# Design review: a minibinder for a Parcubacteria FCP1 homology domain protein

The target is an FCP1 homology domain-containing protein from the Parcubacteria group; the sequence used may cover only one domain of it.

Target sequence: MIQTLIIDGDGVVIKRDKRFSDRLHERYGILPEITAPFFKTVFQKCVVGKADLRKELAGVYRDWGWKGTLEELLHFWFSKEGTHNEEMLVTIEKLRAHGIPTFLSTDNEKHRTDYILNEFGLGKHFDGVFSSAYIGFRKEQPDFWEHVKQVGKCEGEHTLVWDDEQSNIDTARKAGFNAELFIGMEDFTQKMGMYFSEIPAAIST

The site spans strands and their neighbouring helices and loops. It includes a largely nonpolar patch around target Phe103, Phe130 and Val151, the aromatic Tyr134, and a helical face carrying Lys110, Asp114 and Leu117. Charged target residues such as Lys50, Lys124 and Lys153 border it.

Starting binder, 73 residues: MSLLEEIFDMREFVKMPLEEQERELEAILKALEEELAKSSDPEENEELEEAIYFIKQQLKVVKARRKEEAEKQ

Computed backbone of the complex, before any changes:
Amino acid sequence: MIQTLIIDGDGVVIKRDKRFSDRLHERYGILPEITAPFFKTVFQKCVVGKADLRKELAGVYRDWGWKGTLEELLHFWFSKEGTHNEEMLVTIEKLRAHGIPTFLSTDNEKHRTDYILNEFGLGKHFDGVFSSAYIGFRKEQPDFWEHVKQVGKCEGEHTLVWDDEQSNIDTARKAGFNAELFIGMEDFTQKMGMYFSEIPAAIST
Amino acid sequence: MSLLEEIFDMREFVKMPLEEQERELEAILKALEEELAKSSDPEENEELEEAIYFIKQQLKVVKARRKEEAEKQ
Repeated sequence: MIQTLIIDGDGVVIKRDKRFSDRLHERYGILPEITAPFFKTVFQKCVVGKADLRKELAGVYRDWGWKGTLEELLHFWFSKEGTHNEEMLVTIEKLRAHGIPTFLSTDNEKHRTDYILNEFGLGKHFDGVFSSAYIGFRKEQPDFWEHVKQVGKCEGEHTLVWDDEQSNIDTARKAGFNAELFIGMEDFTQKMGMYFSEIPAAIST
Repeated sequence: MSLLEEIFDMREFVKMPLEEQERELEAILKALEEELAKSSDPEENEELEEAIYFIKQQLKVVKARRKEEAEKQ
């Protein structure tokens, strides 16, 4: 029986909107090739906690052609990347009320992780968080899931992972977790009904 | 075994009342910050900093949940 849920943020509980690089281009004429080097190198270190996004971005954002402040850039970036998947959050709340702890798992650097827990309002829907920024490894790496087992004490056979990236699912399965690829709410609701067949009221919308 | 693996059990922790969760996380955070202030070993510093960040993240989750409970009063 599943006793714990681990749920991805972006693409799962966060409905993706237009990408930051596309919005920069459309709104301010900043070309994706101008920002790409930062995202391919320095940002990747930020995601695993080996560099600080605010510090690193402060050194480059003017070269991008951004005319506002750093804080305005971060707000433009973080506040427009998505909306709540309300139907899923209702399901999570019902399962937590039935004694099923639910954790957010995310490949995000420290500042965006803070934003999604507080200003974006996801923190109140989860019992805890596993992020690449403190673990030092991404979800596609086995070390991430080993940390989840050792710090979370999450037994793989009793834990269900939802993520919208197949490589993350493959790695979680190899680590012994039950893992399902998120492709939409219909499939999610159907599979959750199978995993939680003894509490069907928690799954129904 | 990392420092967090030795000192923290998330599964049992989340079963506590939210007030106790916050109080315990703040105590752990204070202890870790005091150890970091005394340490000069780079490897120990990195491990302490990772643990501090984790505890701060959990504290944000707990505080968000407590705020919601207070608003439902």

Binder helix 2 brings Met10 and Val14 against target Phe103, while helix 4 runs across the site from target Lys50 to Lys124. Every structure here is predicted, and every outcome is inferred from those predictions without measurement. Each trial modifies the current lead, initially the starting binder, and is compared with it.

## Trial 1: F54M

F54M leaves predicted binding about the same and is not carried forward. Methionine lies against target Tyr134, as the phenylalanine does, although hydrogen bonds from binder Arg11 and Gln58 to the target backbone disappear. A flexible nonpolar chain seems an adequate substitute for the ring at this helix 4 position.

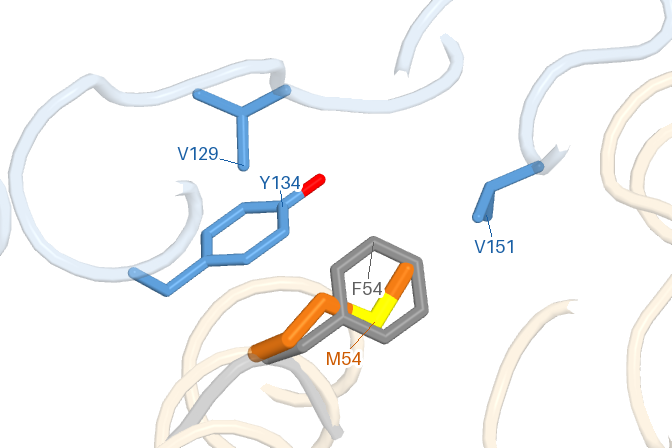
F54M, with the old side chain gray, the new one orange, and target Val129, Tyr134 and Val151 blue. Here and below, any dashes link polar atoms that lie close in one sampled model; a bond that most other predictions lack is treated as absent in the text.

## Trial 2: Q58V

Q58V ranks far lower than the current lead and is discarded. Binder Gln58, on helix 4, hydrogen-bonds to the backbone of target Val129, which a valine side chain cannot do. The mutant has no reliable predicted placement, so its contacts cannot be read. Since F54M loses the same bond without penalty, valine's branched shape or poor helix propensity may also matter.

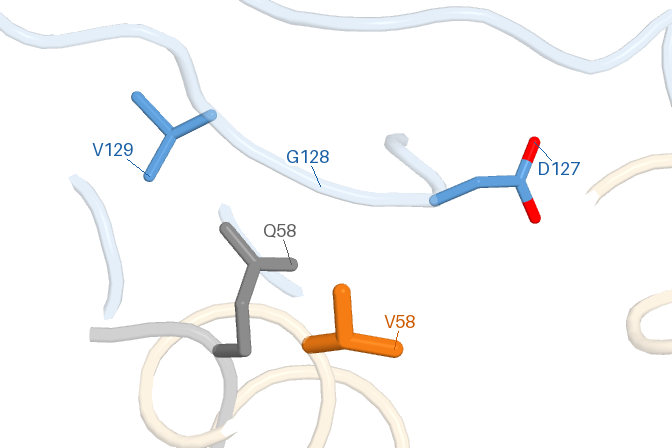
Q58V, shown with target Asp127, Gly128 and Val129.

## Trial 3: E50D

E50D is a better predicted binder and becomes the current lead. Shortening this helix 4 side chain exchanges a salt bridge with target Lys50 for a glancing contact with target Tyr134. That salt bridge appears dispensable, but the contacts do not explain the gain.

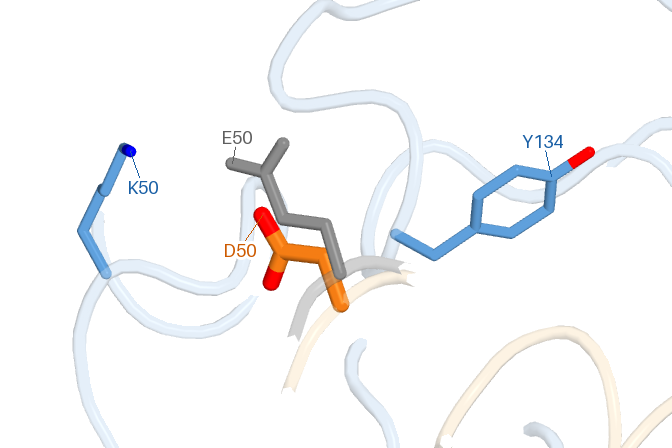
E50D, shown with target Lys50 and Tyr134.

## Trial 4: Y53F and E68L

Together, Y53F and E68L score level with the current lead, and neither is kept. Without its hydroxyl, the ring at binder position 53 still meets target Lys110 and Tyr134 but trades Ala133 for Thr113. Further along helix 4, Leu68 retains contact with target Lys124 and removes a negative charge near target Glu93. Binder Met10 and Ala64 lose touch with target Phe130 and Gly123, respectively. The mutations may each be neutral, or they may cancel.

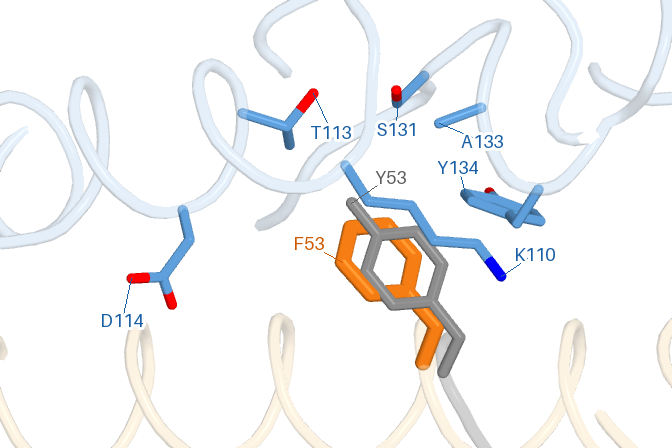
Y53F among target Lys110, Thr113, Ala133 and Tyr134.

## Trial 5: M10F

M10F is predicted to improve binding greatly and joins the current lead. Met10, on binder helix 2, rests against target Phe103, Phe130 and Gly152. Phenylalanine preserves these contacts and the backbone hydrogen bond to target Val151, and adds packing against Gly128 and Val151. The larger, rigid ring probably fills this partly aromatic patch more completely. The gain comes despite binder Tyr53 losing contact with target Ala133.

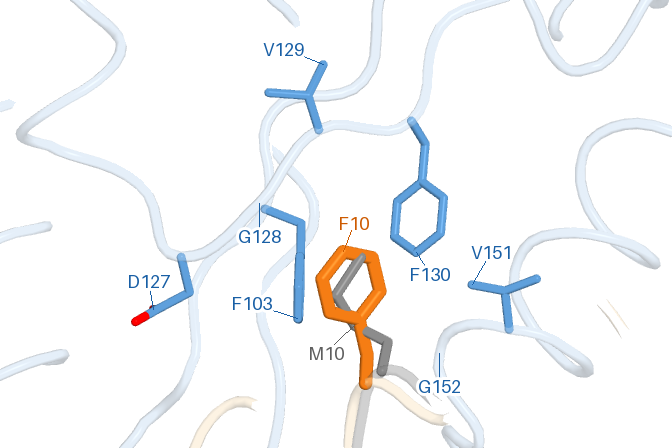
M10F among target Phe103, Gly128, Phe130, Val151 and Gly152.

## Trial 6: Y53V

With Y53V, the design scores above the current lead and replaces it. Valine reaches the same target residues as the tyrosine, Lys110 and Tyr134, and the differences appear elsewhere on helix 4. Binder Asp50 settles against target Tyr134, binder Gln57 shifts from target Val129 to Thr113, and binder Gln58 regains its hydrogen bond to the Val129 backbone. A smaller side chain may let the helix seat more snugly.

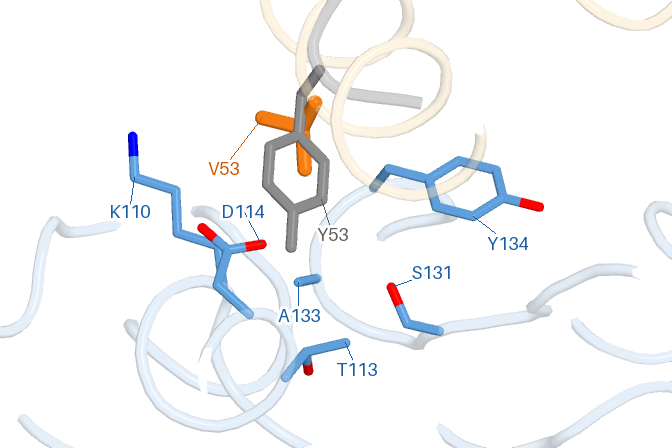
Y53V, shown with target Lys110, Thr113 and Tyr134.

## Trial 7: R65K and E68Q

Pairing R65K with E68Q makes little difference to predicted binding, so the current lead stands. Like the arginine, binder Lys65 forms a salt bridge with target Asp127, touches Lys124 and sits near the like-charged Arg96. It also adds packing and a backbone hydrogen bond with target Phe126. Binder Gln68 stays against target Lys124 and removes the charge near Glu93. These seemingly favorable changes late in helix 4 bring no net benefit.

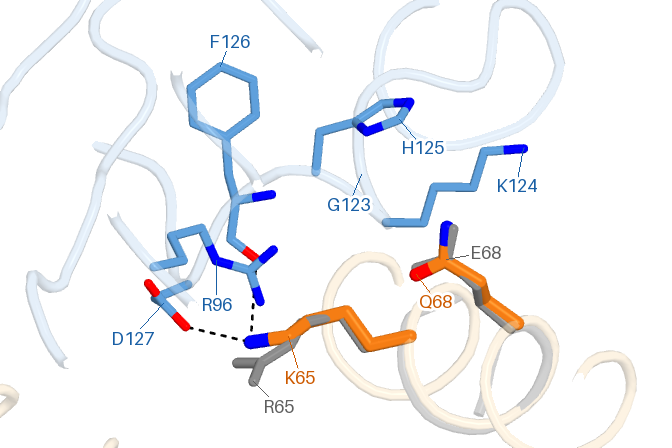
R65K and E68Q, shown with target Arg96, Lys124, Phe126 and Asp127.

## Trial 8: A64L

A64L is predicted to destabilize the complex severely and is dropped. Both side chains contact target Gly123 and Lys124, but with leucine, binder Lys60 parts from target Leu117 and binder Leu4 from target His147. Alanine facing a glycine allows a close approach, so the extra bulk plausibly pushes helix 4 outward and disturbs distant contacts.

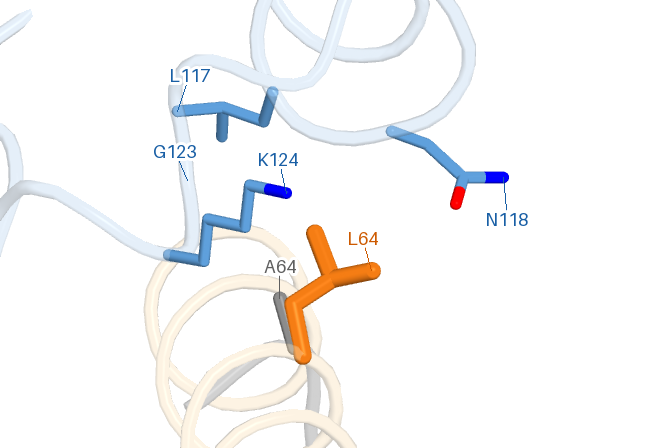
A64L, shown with target Leu117, Asn118, Gly123 and Lys124.

## Trial 9: D9Q

D9Q is a far poorer predicted binder and is not kept. Binder Asp9, in the loop before helix 2, lies against target Lys153, whereas glutamine finds no lasting partner. Binder Val14 gains contact with target Asp127, but binder Leu4, Phe10 and Arg11 lose target His147, Gly152 and Lys153, respectively. Aspartate often caps the start of a helix, and its charge complements lysine; either property could help position this segment.

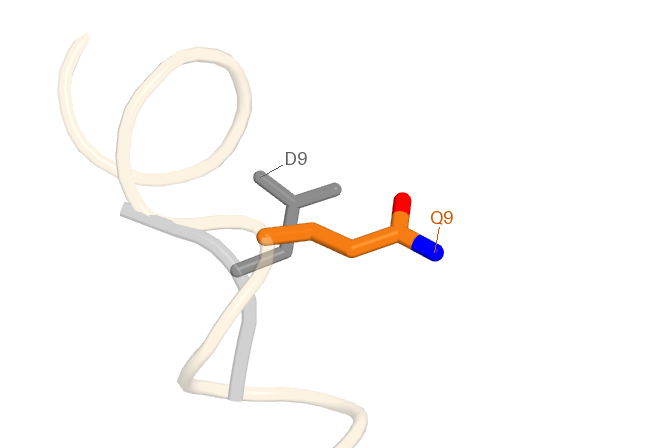
D9Q, with the old binder laid onto the new pose and no target residue near enough to draw.

## Trial 10: E68K

E68K ranks alongside the current lead, which stays unchanged. Reversing the charge at binder position 68 turns a potential repulsion from target Glu93 into a salt bridge, while contact with target Lys124 persists. Ion pairs at the rim of an interface compete with water, which may explain why this one adds so little.

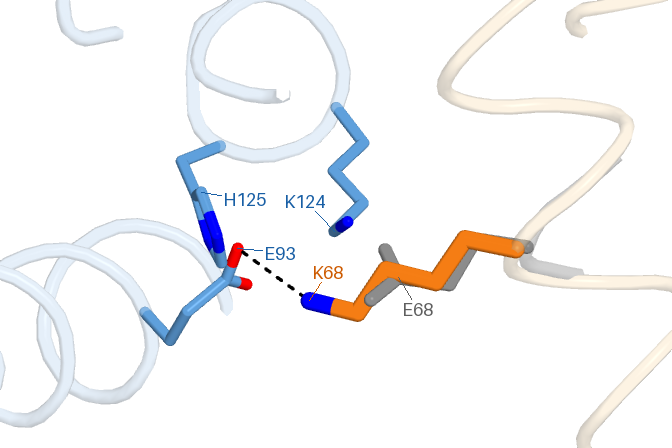
E68K beside target Glu93, Lys124 and His125.

## Trial 11: F54L

F54L is predicted to impair binding, so binder Phe54 stays. Leucine still touches target Tyr134, but binder Leu4 loses target His147 and binder Gln58 loses its hydrogen bond to target Val129. Methionine is tolerated here in an earlier design despite losing that bond, so neither the bond nor aromaticity fully explains the result. Leucine's branched shape may fit less well than a flat ring or a flexible chain.

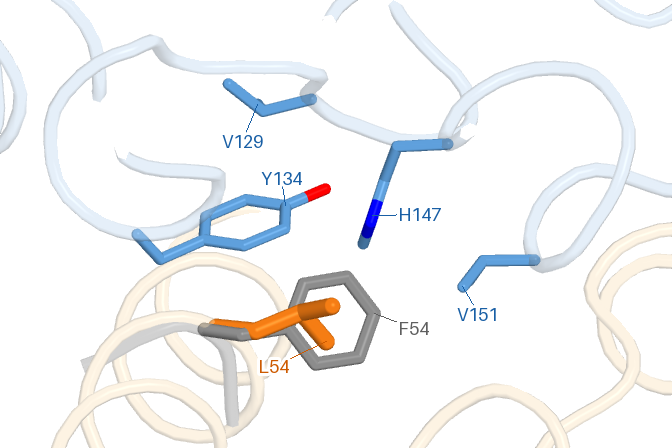
F54L among target Val129, Tyr134, His147 and Val151.

## Trial 12: E24Y and K60I

The combination of E24Y and K60I is predicted to stabilize the complex, and both enter the current lead. Binder position 24, on helix 3, makes no sustained target contact before or after. On helix 4, Ile60 gives up the lysine's salt bridge with target Asp114, still lies against Asp114 and Leu117, and also reaches Asn118. Binder Val61 loses contact with target Gly128. Nonpolar packing beside Leu117 is a plausible source of the gain, but neither mutation is tested alone, so neither can be credited.

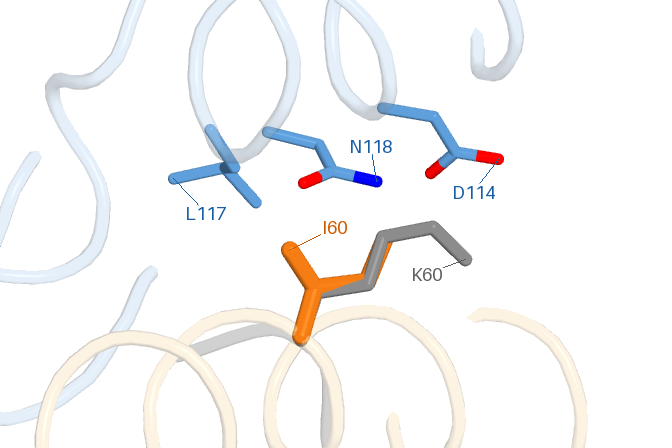
K60I beside target Asp114, Leu117 and Asn118.

## Trial 13: Q58N

Predicted binding is essentially unchanged by Q58N, and the current lead keeps Gln58. The shorter amide makes the same hydrogen bond to the backbone of target Val129. Set beside Q58V, this suggests that the position suits a polar amide and allows some latitude in length.

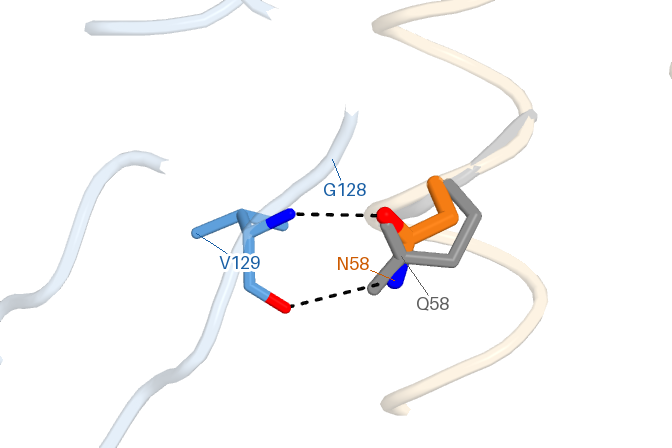
Q58N beside target Gly128 and Val129.

## Trial 14: L4I and D50H

L4I with D50H scores about the same as the current lead, and neither is adopted. On binder helix 1, Ile4 keeps target His147 but exchanges Tyr134 for Val151. Binder His50 remains against target Tyr134 and adds hydrogen bonds to the backbones of Gly49 and Tyr134. Binder Glu5 also gains contact with target His147 and Val151, including a hydrogen bond to the histidine. A richer set of contacts does not ensure better predicted binding.

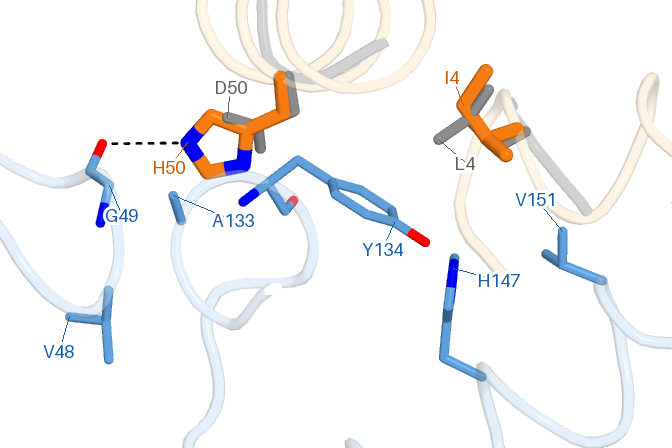
D50H and L4I, shown with target Gly49, Tyr134, His147 and Val151.

## Trial 15: V14I

V14I ranks on a par with the current lead and is left out. Binder Val14, on helix 2, touches target Pro101 and Phe103, while isoleucine retains only Pro101. The position seems to tolerate a slightly larger nonpolar side chain without profiting from it.

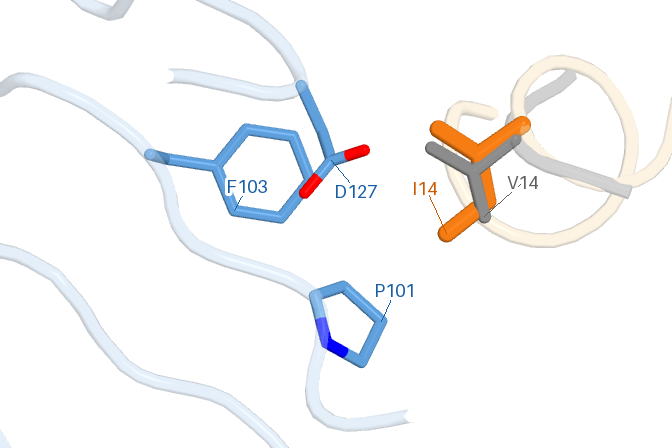
V14I, shown with target Pro101, Phe103 and Asp127.

## Trial 16: E68D

E68D has no appreciable effect on predicted binding and is not retained. Binder Asp68 avoids the close approach to target Glu93 and forms a salt bridge with target Lys124, while binder Gln57 loses contact with target Leu117. As with the other substitutions here, the outcome suggests that charge at position 68 matters little.

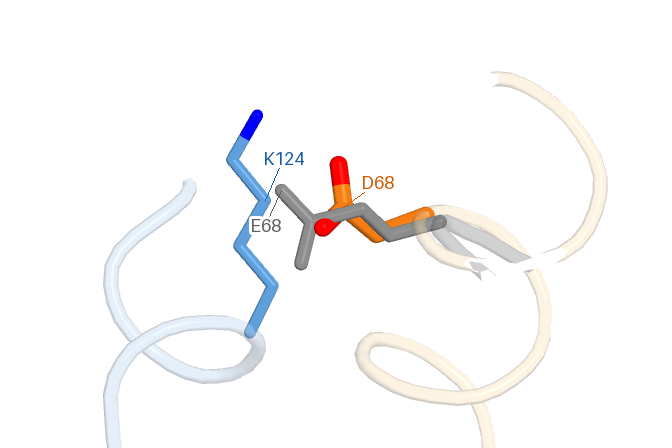
E68D beside target Lys124.

## The final design

The best design is the lead from trial 12, carrying M10F, E24Y, E50D, Y53V and K60I. It is a far better predicted binder than the starting design, and its interface is modelled with confidence.

Final sequence: MSLLEEIFDFREFVKMPLEEQERYLEAILKALEEELAKSSDPEENEELEDAIVFIKQQLIVVKARRKEEAEKQ

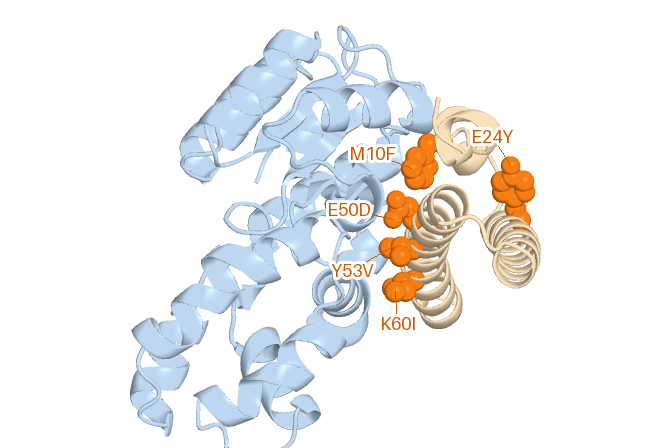
The final complex, with the target pale blue, the binder pale orange and side chains that differ from the start as orange spheres.

## What this target wants from a binder

The predictions favor phenylalanine at binder position 10, set against target Phe103, Phe130 and Val151, with binder Asp9 just before it beside target Lys153. Valine or isoleucine at binder position 14 covers target Pro101.

Around target Tyr134, they favor aspartate over glutamate at binder position 50, a compact valine at 53 and phenylalanine at 54, where methionine is tolerated in the starting design. Further along helix 4, they favor an amide at 58 facing the backbone of target Val129 and a small residue at 64 opposite target Gly123. Isoleucine at 60, beside target Leu117, is supported only in combination with E24Y.

The substitutions to avoid are glutamine at 9, valine at 58 and leucine at 64, each with a large predicted penalty, and, less severely, leucine at 54. Adjusting the polar contacts at binder positions 65 and 68 brings no predicted gain. Overall, the predictions appear to reward close steric fit more than additional salt bridges.